# Nanobody design review: Fis family transcriptional regulator

The target is a Fis family transcriptional regulator from Enterobacteriaceae.

Target sequence: MSDVVSLEELKRLFFYDPETGNFYRLKSIRNLRKGDIAGSLNKSGYIEIYINSKRYRAHRLAVFYMTGGWPKAVDHKNRIRNDNRWCNIRPCTLAENNQNPGMSKRNKSGVIGVHWHGRQRKWIAAIQVDGKKLHLGSFSTREEAMLIANTASRVRDALLESVLYRKYAA

Starting nanobody, numbered sequentially along the chain: QVQLVESGGGLVQAGGSLRLSCAASGSSFSINLAGWYRQAPGKERELVAAIIVELDATYYADSVKGRFTISRDNAKNTVYLQMNSLKPEDTAVYYCAANLLGQGRFYWGQGTQVTVSS

Folding the sequences together gives this model.
């Protein structure tokens, strides 16, 4: 009985955004509010999320969320243990994982979309365009930050789709 | 203090045209990302058109493609929305929102009413 949370329950309680690497709460429960980023950093630099009184590593939850199966181990490609963007994580063997020692608590999720900045207590919106990071602002609410990030992403995507003779996406 | 001021709204008959303006004042920093959003009573705010000036790139919602054109005047630090072939379903409060280079903030205008009669 190692897997107590079902995929249906996980998706009912959280939205995993593969571009930010964050789990966002979909329900308010006591002092945990809808829209909050779930989880806390442990001493080893991993994000942990409590679900039904059990503790889960967020990168393992992300693989379960995206694939429906629990991985044996998950490797962080950039060696930053709290950067759980889908592009940065994948199932791996334990031998491969041990060759990739963890880095500190740095979060690189600001490439596209929205992320929480703990020190500022603000939602940060930014997108990546042709290797440039376009900062869009900081916001008190996730909804505003998402609105702006979505707006900028639609412009970027329309540019690429219109084929203004730019054949390569980053 | 930076302010975005919308203008150009009003009442117009179906098939008519309006030009909305969104001027940034109180700053020497140029508009980079700007968007026009609209909200009809009882409905959610929706993105209508947007521009990233740095990229010279635009976006239009499907409902307005071919009828609306977003443009800019960098000398006036102003973004425009030309709205042609207006329909009653375009009736809404139109909001301008913009990011200025070098400030890392996003600003909203107060909104301008557009009403399209049958």
């Amino acid at each position: 009985m190692s897997d107590v949370v079902s995929l249906e329950e996980l998706k009912r309680l959280f939205f995993y955004d593969p571009e930010t690497g964050n789990f966002y709460r979909l329900k308010s429960i006591r002092n945990l509010r809808k829209g909050d980023i779930a989880g806390s950093l442990n001493k080893s630099g991993y994000i942990e999320i409590y679900i039904n009184s059990k503790r889960y590593r967020a990168h393992r939850l992300a693989v379960f969320y995206m694939t429906g199966g629990w991985p044996k181990a998950v490797d962080h490609k950039n060696r930053i243990r709290n950067d759980n963007r889908w592009c940065n994580i994948r199932p791996c063997t334990l031998a491969e994982n041990n060759q990739n020692p963890g880095m500190s608590k740095r979060n690189k999720s600001g490439v596209i979309g929205v992320h929480w900045h703990g020190r500022q207590r603000k939602w940060i919106a930014a997108i990546q365009v042709d290797g440039k990071k376009l900062h869009l602002g900081s916001f008190s609410t996730r909804e505003e930050a998402m609105l702006i990030a979505n707006t900028a992403s639609r412009v970027r995507d329309a540019l690429l789709e219109s084929v203004l003779y730019r054949k390569y996406a980053a | 203090q930076v302010q975005l001021v919308e203008s150009g709204g009003g009442l117009v008959q179906a098939g008519g045209s309006l030009r909305l303006s969104c001027a940034a004042s109180g700053s020497s920093f140029s508009i980079n990302l700007a968007g026009w959003y609209r909200q009809a009573p009882g409905k959610e705010r929706e993105l209508v058109a947007a521009i990233i000036v740095e990229l010279d790139a635009t976006y239009y919602a499907d409902s307005v493609k071919g009828r609306f054109t977003i443009s800019r005047d960098n000398a006036k630090n102003t973004v425009y929305l030309q709205m042609n072939s207006l329909k009653p379903e375009d009736t809404a409060v139109y909001y301008c929102a913009a990011n200025l280079l070098g400030q890392g903030r996003f600003y909203w205008g107060q909104g301008t009413q557009v009403t399209v009669s049958s």

All structures and outcomes below are computed predictions, and none has been checked by experiment.

1. N99→T, in the binder's CDR3, is predicted to be neutral. The asparagine only grazes target L136, whereas the threonine, in a shifted pose, rests against target I148. Its methyl group suits that nonpolar neighbor, but binder I52 loses its contact with target L134, so the two effects may cancel. The starting design remains the best design so far.

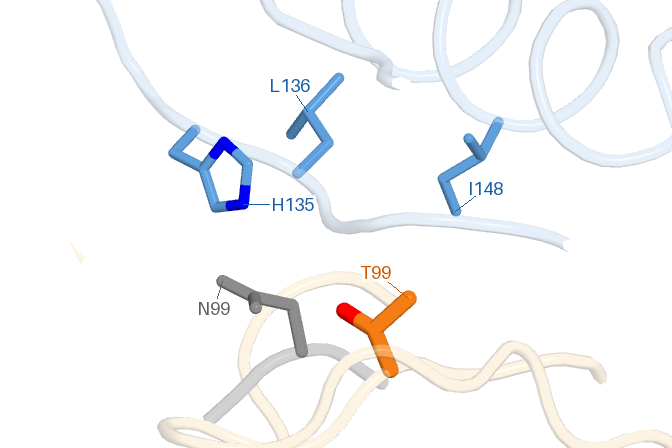
N99→T beside target H135, L136 and I148, with the old side chain in gray, the new one in orange and target residues in blue. In every panel, a dashed line is a polar contact in that particular model; some don't hold up in repeat predictions, and the text doesn't count them.

2. F106→L, in CDR3, is expected to help. The phenylalanine lies against target I148. With leucine, the binder repositions and reaches target F139 and E144 as well. The smaller, branched side chain probably fits better between the strand bearing F139 and the helix bearing E144 and I148. This mutant becomes the best design so far.

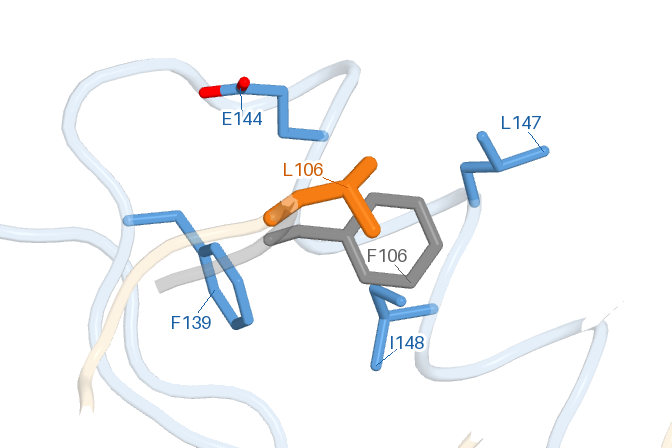
F106→L with target F139, E144, L147 and I148, the old binder overlaid on the new pose.

3. The CDR2 swap Y59→V ranks worse. The tyrosine lies along target R154 and V155. Valine keeps both and adds target A158, while binder L47 also reaches R154, so the contacts alone do not explain the loss. A broad ring may cover the long arginine side chain better than valine can. Y59 stays.

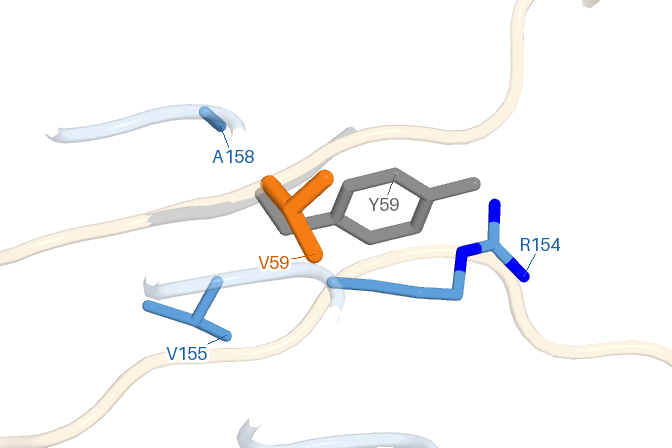
Y59→V with target R154, V155 and A158.

4. I52→Y, in CDR2, makes little predicted difference. The isoleucine sits among target L134, A152 and V155. In a shifted pose, tyrosine keeps A152 and V155 and trades L134 for L136, while binder L47 and L55 pick up target R154 and R156, respectively. The interface seems to make room for the ring without profiting from it, and the swap is not kept.

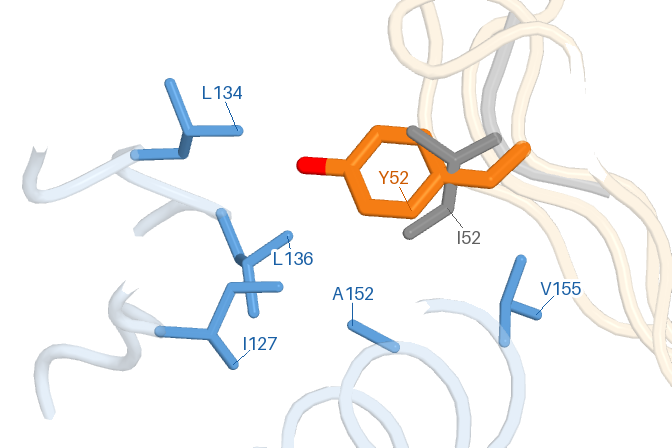
I52→Y with target I127, L134, L136, A152 and V155.

5. Pairing Y59→H in CDR2 with G104→H in CDR3 gives a large predicted loss. Beforehand, Y59 covers target R154 and V155, and G104 skims target G137, S138 and F139. The mutant cannot be placed reliably, so its contacts are unknown. Histidine offers less nonpolar surface than tyrosine and needs more room than glycine, so either swap could be responsible. Both are dropped.

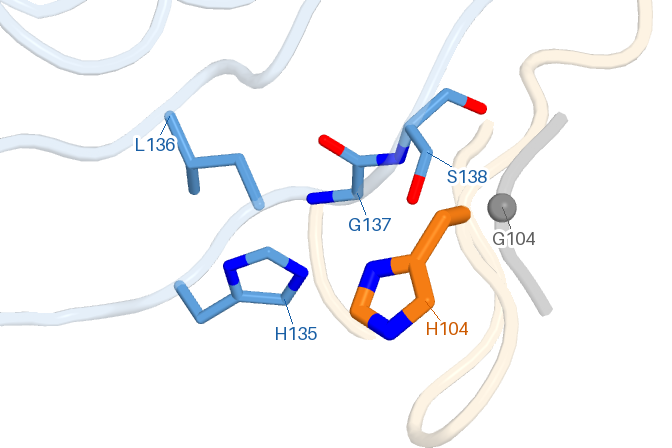
G104→H with target H135, L136, G137 and S138, the mutant overlaid on the earlier design's pose.

6. L55→V and A57→P, both in CDR2, are together expected to hurt. In the best design so far, L55 touches target V129, L134 and L159, and A57 also meets L159. The mutant's binding position is uncertain. Valine shortens the reach toward this hydrophobic patch and proline restricts the backbone, but their effects cannot be separated here. Neither is carried forward.

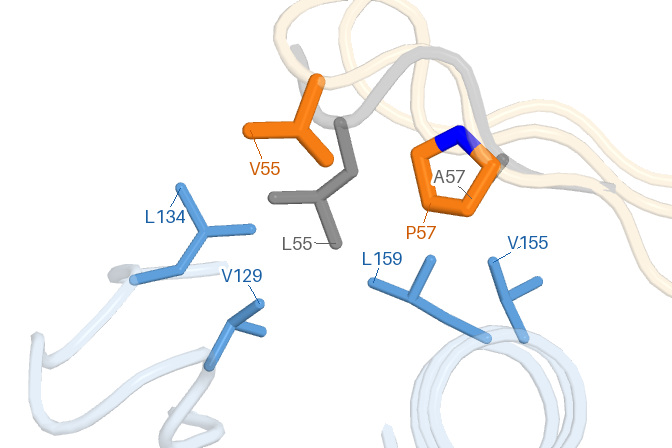
L55→V and A57→P with target V129, L134, V155 and L159.

7. N32→Q, in CDR1, is predicted to be beneficial. The asparagine has no consistent partner on the target, while glutamine forms a hydrogen bond to the backbone of target H135. The extra methylene plausibly brings the same amide group within reach of that strand. The pose also adjusts, bringing binder L33 against target T151. Q32 joins L106 in the best design so far.

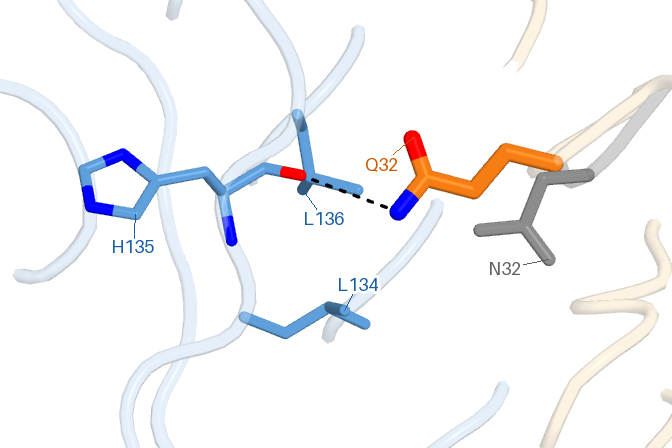
N32→Q with target L134, H135 and L136, the old binder overlaid on the new pose.

8. The CDR1 mutant F29→W ranks about level with the best design so far. Neither aromatic side chain makes lasting contact with the target, which probably leaves the larger ring nothing to contribute. F29 is retained.

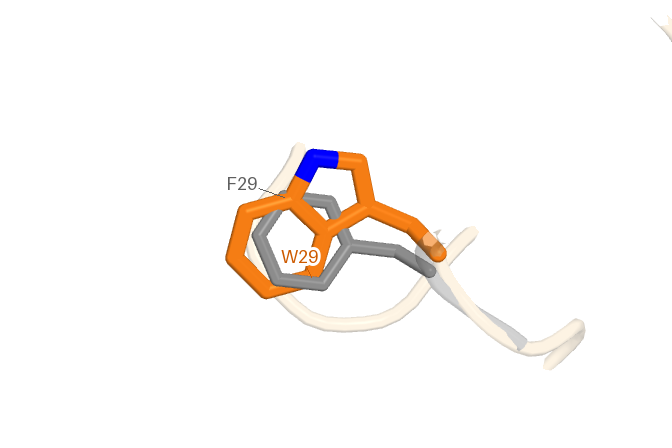
F29→W, the old binder overlaid on the new pose, with no target residue near enough to draw.

9. On its own, A57→P in CDR2 is predicted to be deleterious. Alanine touches target L159. Proline keeps that contact and adds target V155, and binder L55 gains target L134. The added packing does not account for the result, and the cost may lie in the backbone, which proline stiffens and deprives of an amide hydrogen. A57 stays.

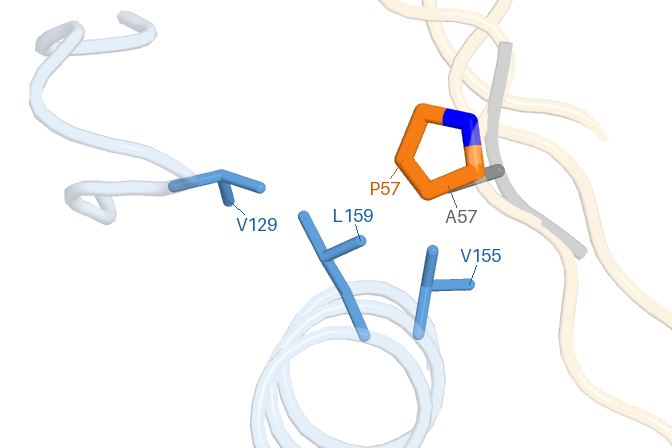
A57→P with target V129, V155 and L159.

10. A mutant with I52→Y and Y59→G, both in CDR2, is expected to be a weaker binder. As the pose changes, Y52 keeps target L134 and reaches L159 but gives up A152 and V155. G59, lacking a side chain, only brushes target R154 and V155. Binder A50 gains target R154, while binder L55 loses target V129. Thinner coverage of the helix is a likely cause, though both swaps could contribute to it. Neither is kept.

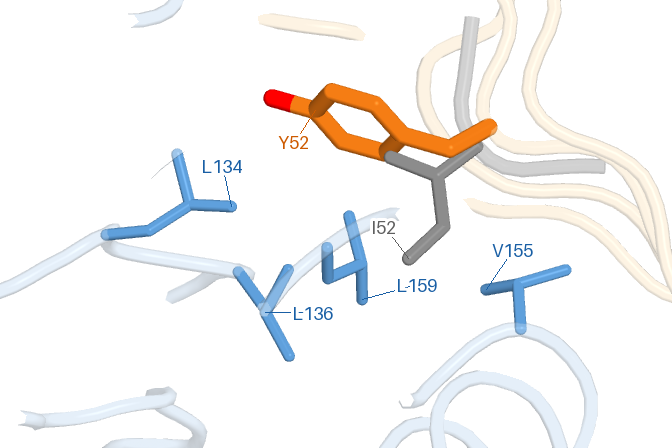
I52→Y with target L134, L136, V155 and L159, the old binder overlaid on the new pose.

11. N99→T with R105→G, both in CDR3, brings a predicted gain. N99, which by now hydrogen-bonds to the backbone of target L136, gives way to a threonine nestled against target F139 and I148. R105 hardly reaches F139, whereas G105 forms a backbone-to-backbone hydrogen bond with target S138. Elsewhere, binder L55 gains target L134 and binder L33 loses target T151. Glycine may let the loop approach the strand more closely, but it is not tested alone, and the neutral result for N99→T comes from a different background. The pair shares the credit, and both enter the best design so far.

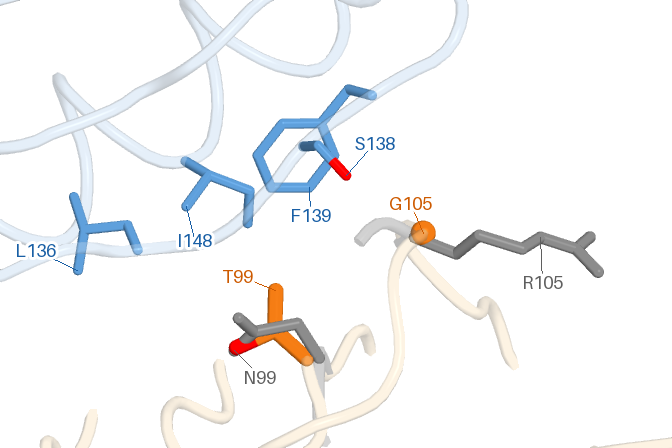
N99→T and R105→G with target L136, S138, F139 and I148, the old binder overlaid on the new pose.

12. The CDR3 swaps L100→F and G102→R are jointly predicted to be neutral. Neither position engages the target steadily, before or after, so the new ring and charge appear to find no partner. Binder L33 regains target T151 without evident benefit. The best design so far is unchanged.

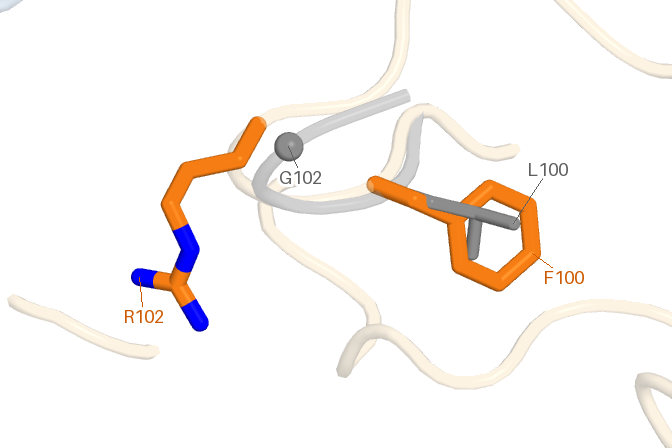
L100→F and G102→R, with no target residue near enough to draw.

13. With A50→V in CDR2 and G105→W in CDR3, the design ranks far worse. A50 lightly touches target T151 and V155, and G105 supplies the backbone hydrogen bond to target S138. No dependable arrangement emerges for the mutant complex. Both swaps add bulk close to the target, so crowding at either site is plausible, as is the loss of glycine's flexibility. Both are discarded.

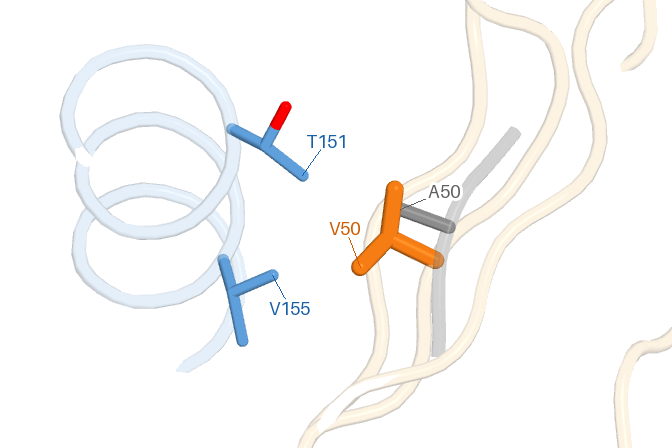
A50→V with target T151 and V155.

14. I52→Y, made alone in CDR2 of the best design so far, is expected to hurt. Isoleucine bridges target L134 on the strand and A152 and V155 on the helix. Tyrosine holds only L134, although binder L33 picks up target T151. In mutant 4 the same swap keeps its helix contacts and is neutral, which suggests that the ring is tolerated only when the pose preserves them. I52 stays.

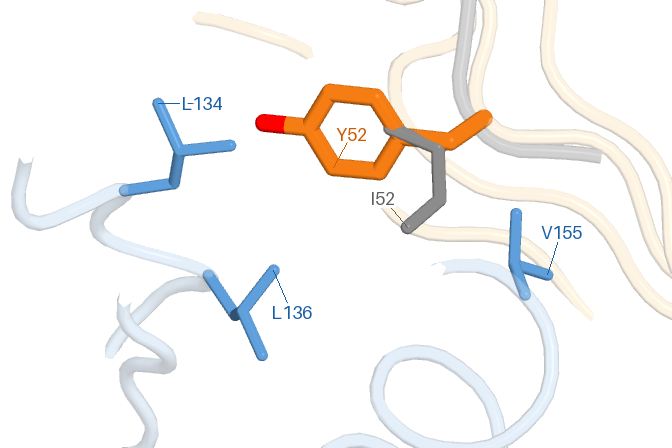
I52→Y with target L134, L136 and V155, the old binder overlaid on the new pose.

15. Combining L33→E in CDR1 with Y59→D in CDR2 is predicted to be strongly deleterious. E33 still lies against target I148 and A152. D59 keeps target R154 and V155, adds A158 and forms a salt bridge with R154, while binder Q32 gains packing against target L136. Burying a carboxylate among nonpolar residues is costly, and that may outweigh the salt bridge. Losing the Y59 ring could also matter, so neither swap can be singled out. Both are dropped.

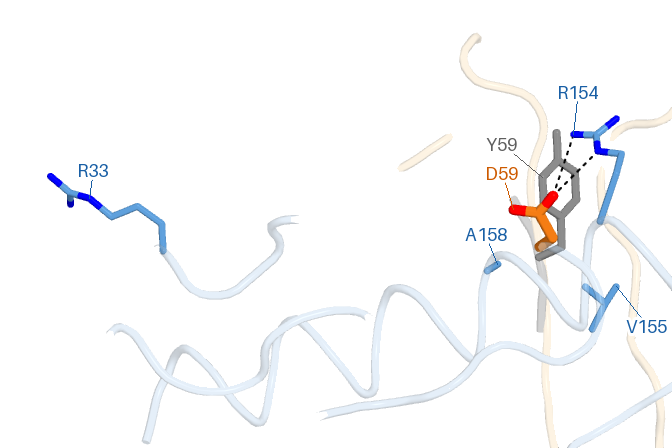
Y59→D with target R33, R154, V155 and A158.

16. L33→W, in CDR1, produces a large predicted loss. Leucine meets target I148 and A152, whereas tryptophan meets I148 and T151, and binder Q32 gains target L136. This modest exchange hardly explains the size of the drop. The indole may simply be too bulky for the space beside A152, even though it is largely nonpolar. L33 is retained.

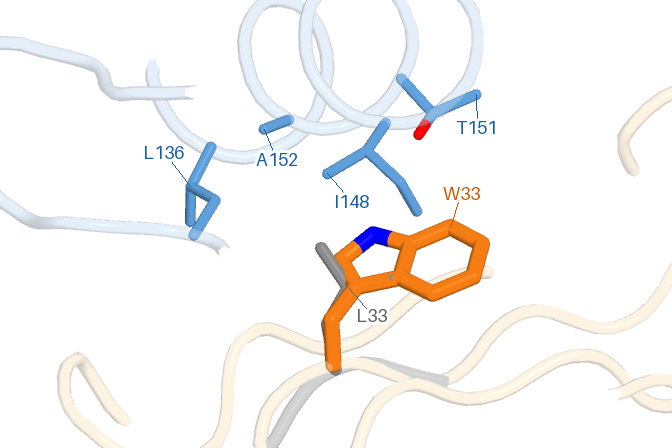
L33→W with target L136, I148, T151 and A152.

17. Q32→N in CDR1 and T99→N in CDR3, which restore the starting residues, together rank worse. N32 lacks the hydrogen bond to the backbone of target H135, and N99 keeps target F139 but loses I148. The result agrees with the predicted benefit of glutamine in mutant 7, although it does not isolate the threonine's share. Q32 and T99 stay.

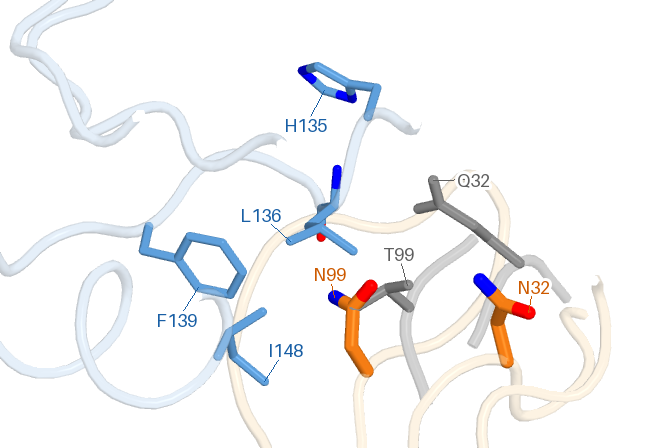
Q32→N and T99→N with target H135, L136, F139 and I148.

The best design overall is mutant 11, which carries N32→Q, N99→T, R105→G and F106→L. It ranks far better than the starting nanobody, and its interface is predicted with confidence.

Final sequence: QVQLVESGGGLVQAGGSLRLSCAASGSSFSIQLAGWYRQAPGKERELVAAIIVELDATYYADSVKGRFTISRDNAKNTVYLQMNSLKPEDTAVYYCAATLLGQGGLYWGQGTQVTVSS

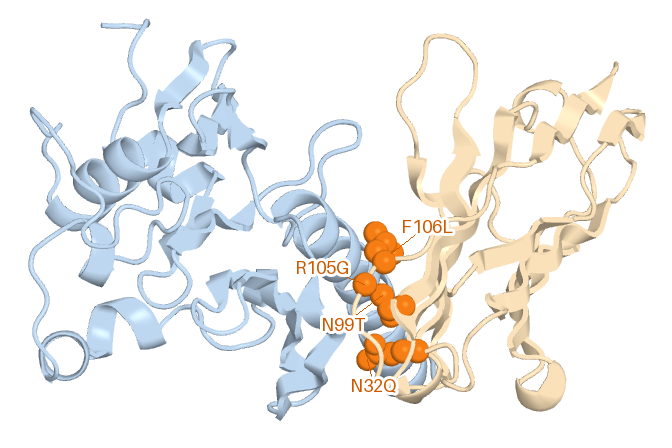
The whole final complex, with the target in pale blue, the binder in pale orange and the side chains that differ from the start as orange spheres.

The predictions favor a binder that covers the target's helical face from E144 to L159 with mostly nonpolar side chains of well-matched size. Binder L33 meets target I148 and A152, binder I52 spans target L134, A152 and V155, and binder L106 fits against target F139, E144 and I148. Medium aliphatic residues do best among those tried at these positions. Further along, the predictions prefer tyrosine at 59 over target R154 and V155, and alanine at 57 beside target L159, with binder L55 covering target V129 and L134. Framework residues Y37, L47 and W108 engage target L147 and T151, including a hydrogen bond from Y37 to T151, but no swap tests them.

Along the target's strand, the predictions favor hydrogen bonds to the backbone: glutamine at 32 reaches target H135, and glycine at 105 pairs with target S138, alongside threonine at 99 against target F139 and I148. They disfavor tryptophan at 33, proline at 57, valine at 59 and, in the final background, tyrosine at 52. Acidic residues at 33 and 59 and added bulk at 50, 104 or 105 also look risky, though that evidence comes only from paired swaps. Larger side chains at 29, 100 and 102, which stay clear of the target, bring no predicted gain.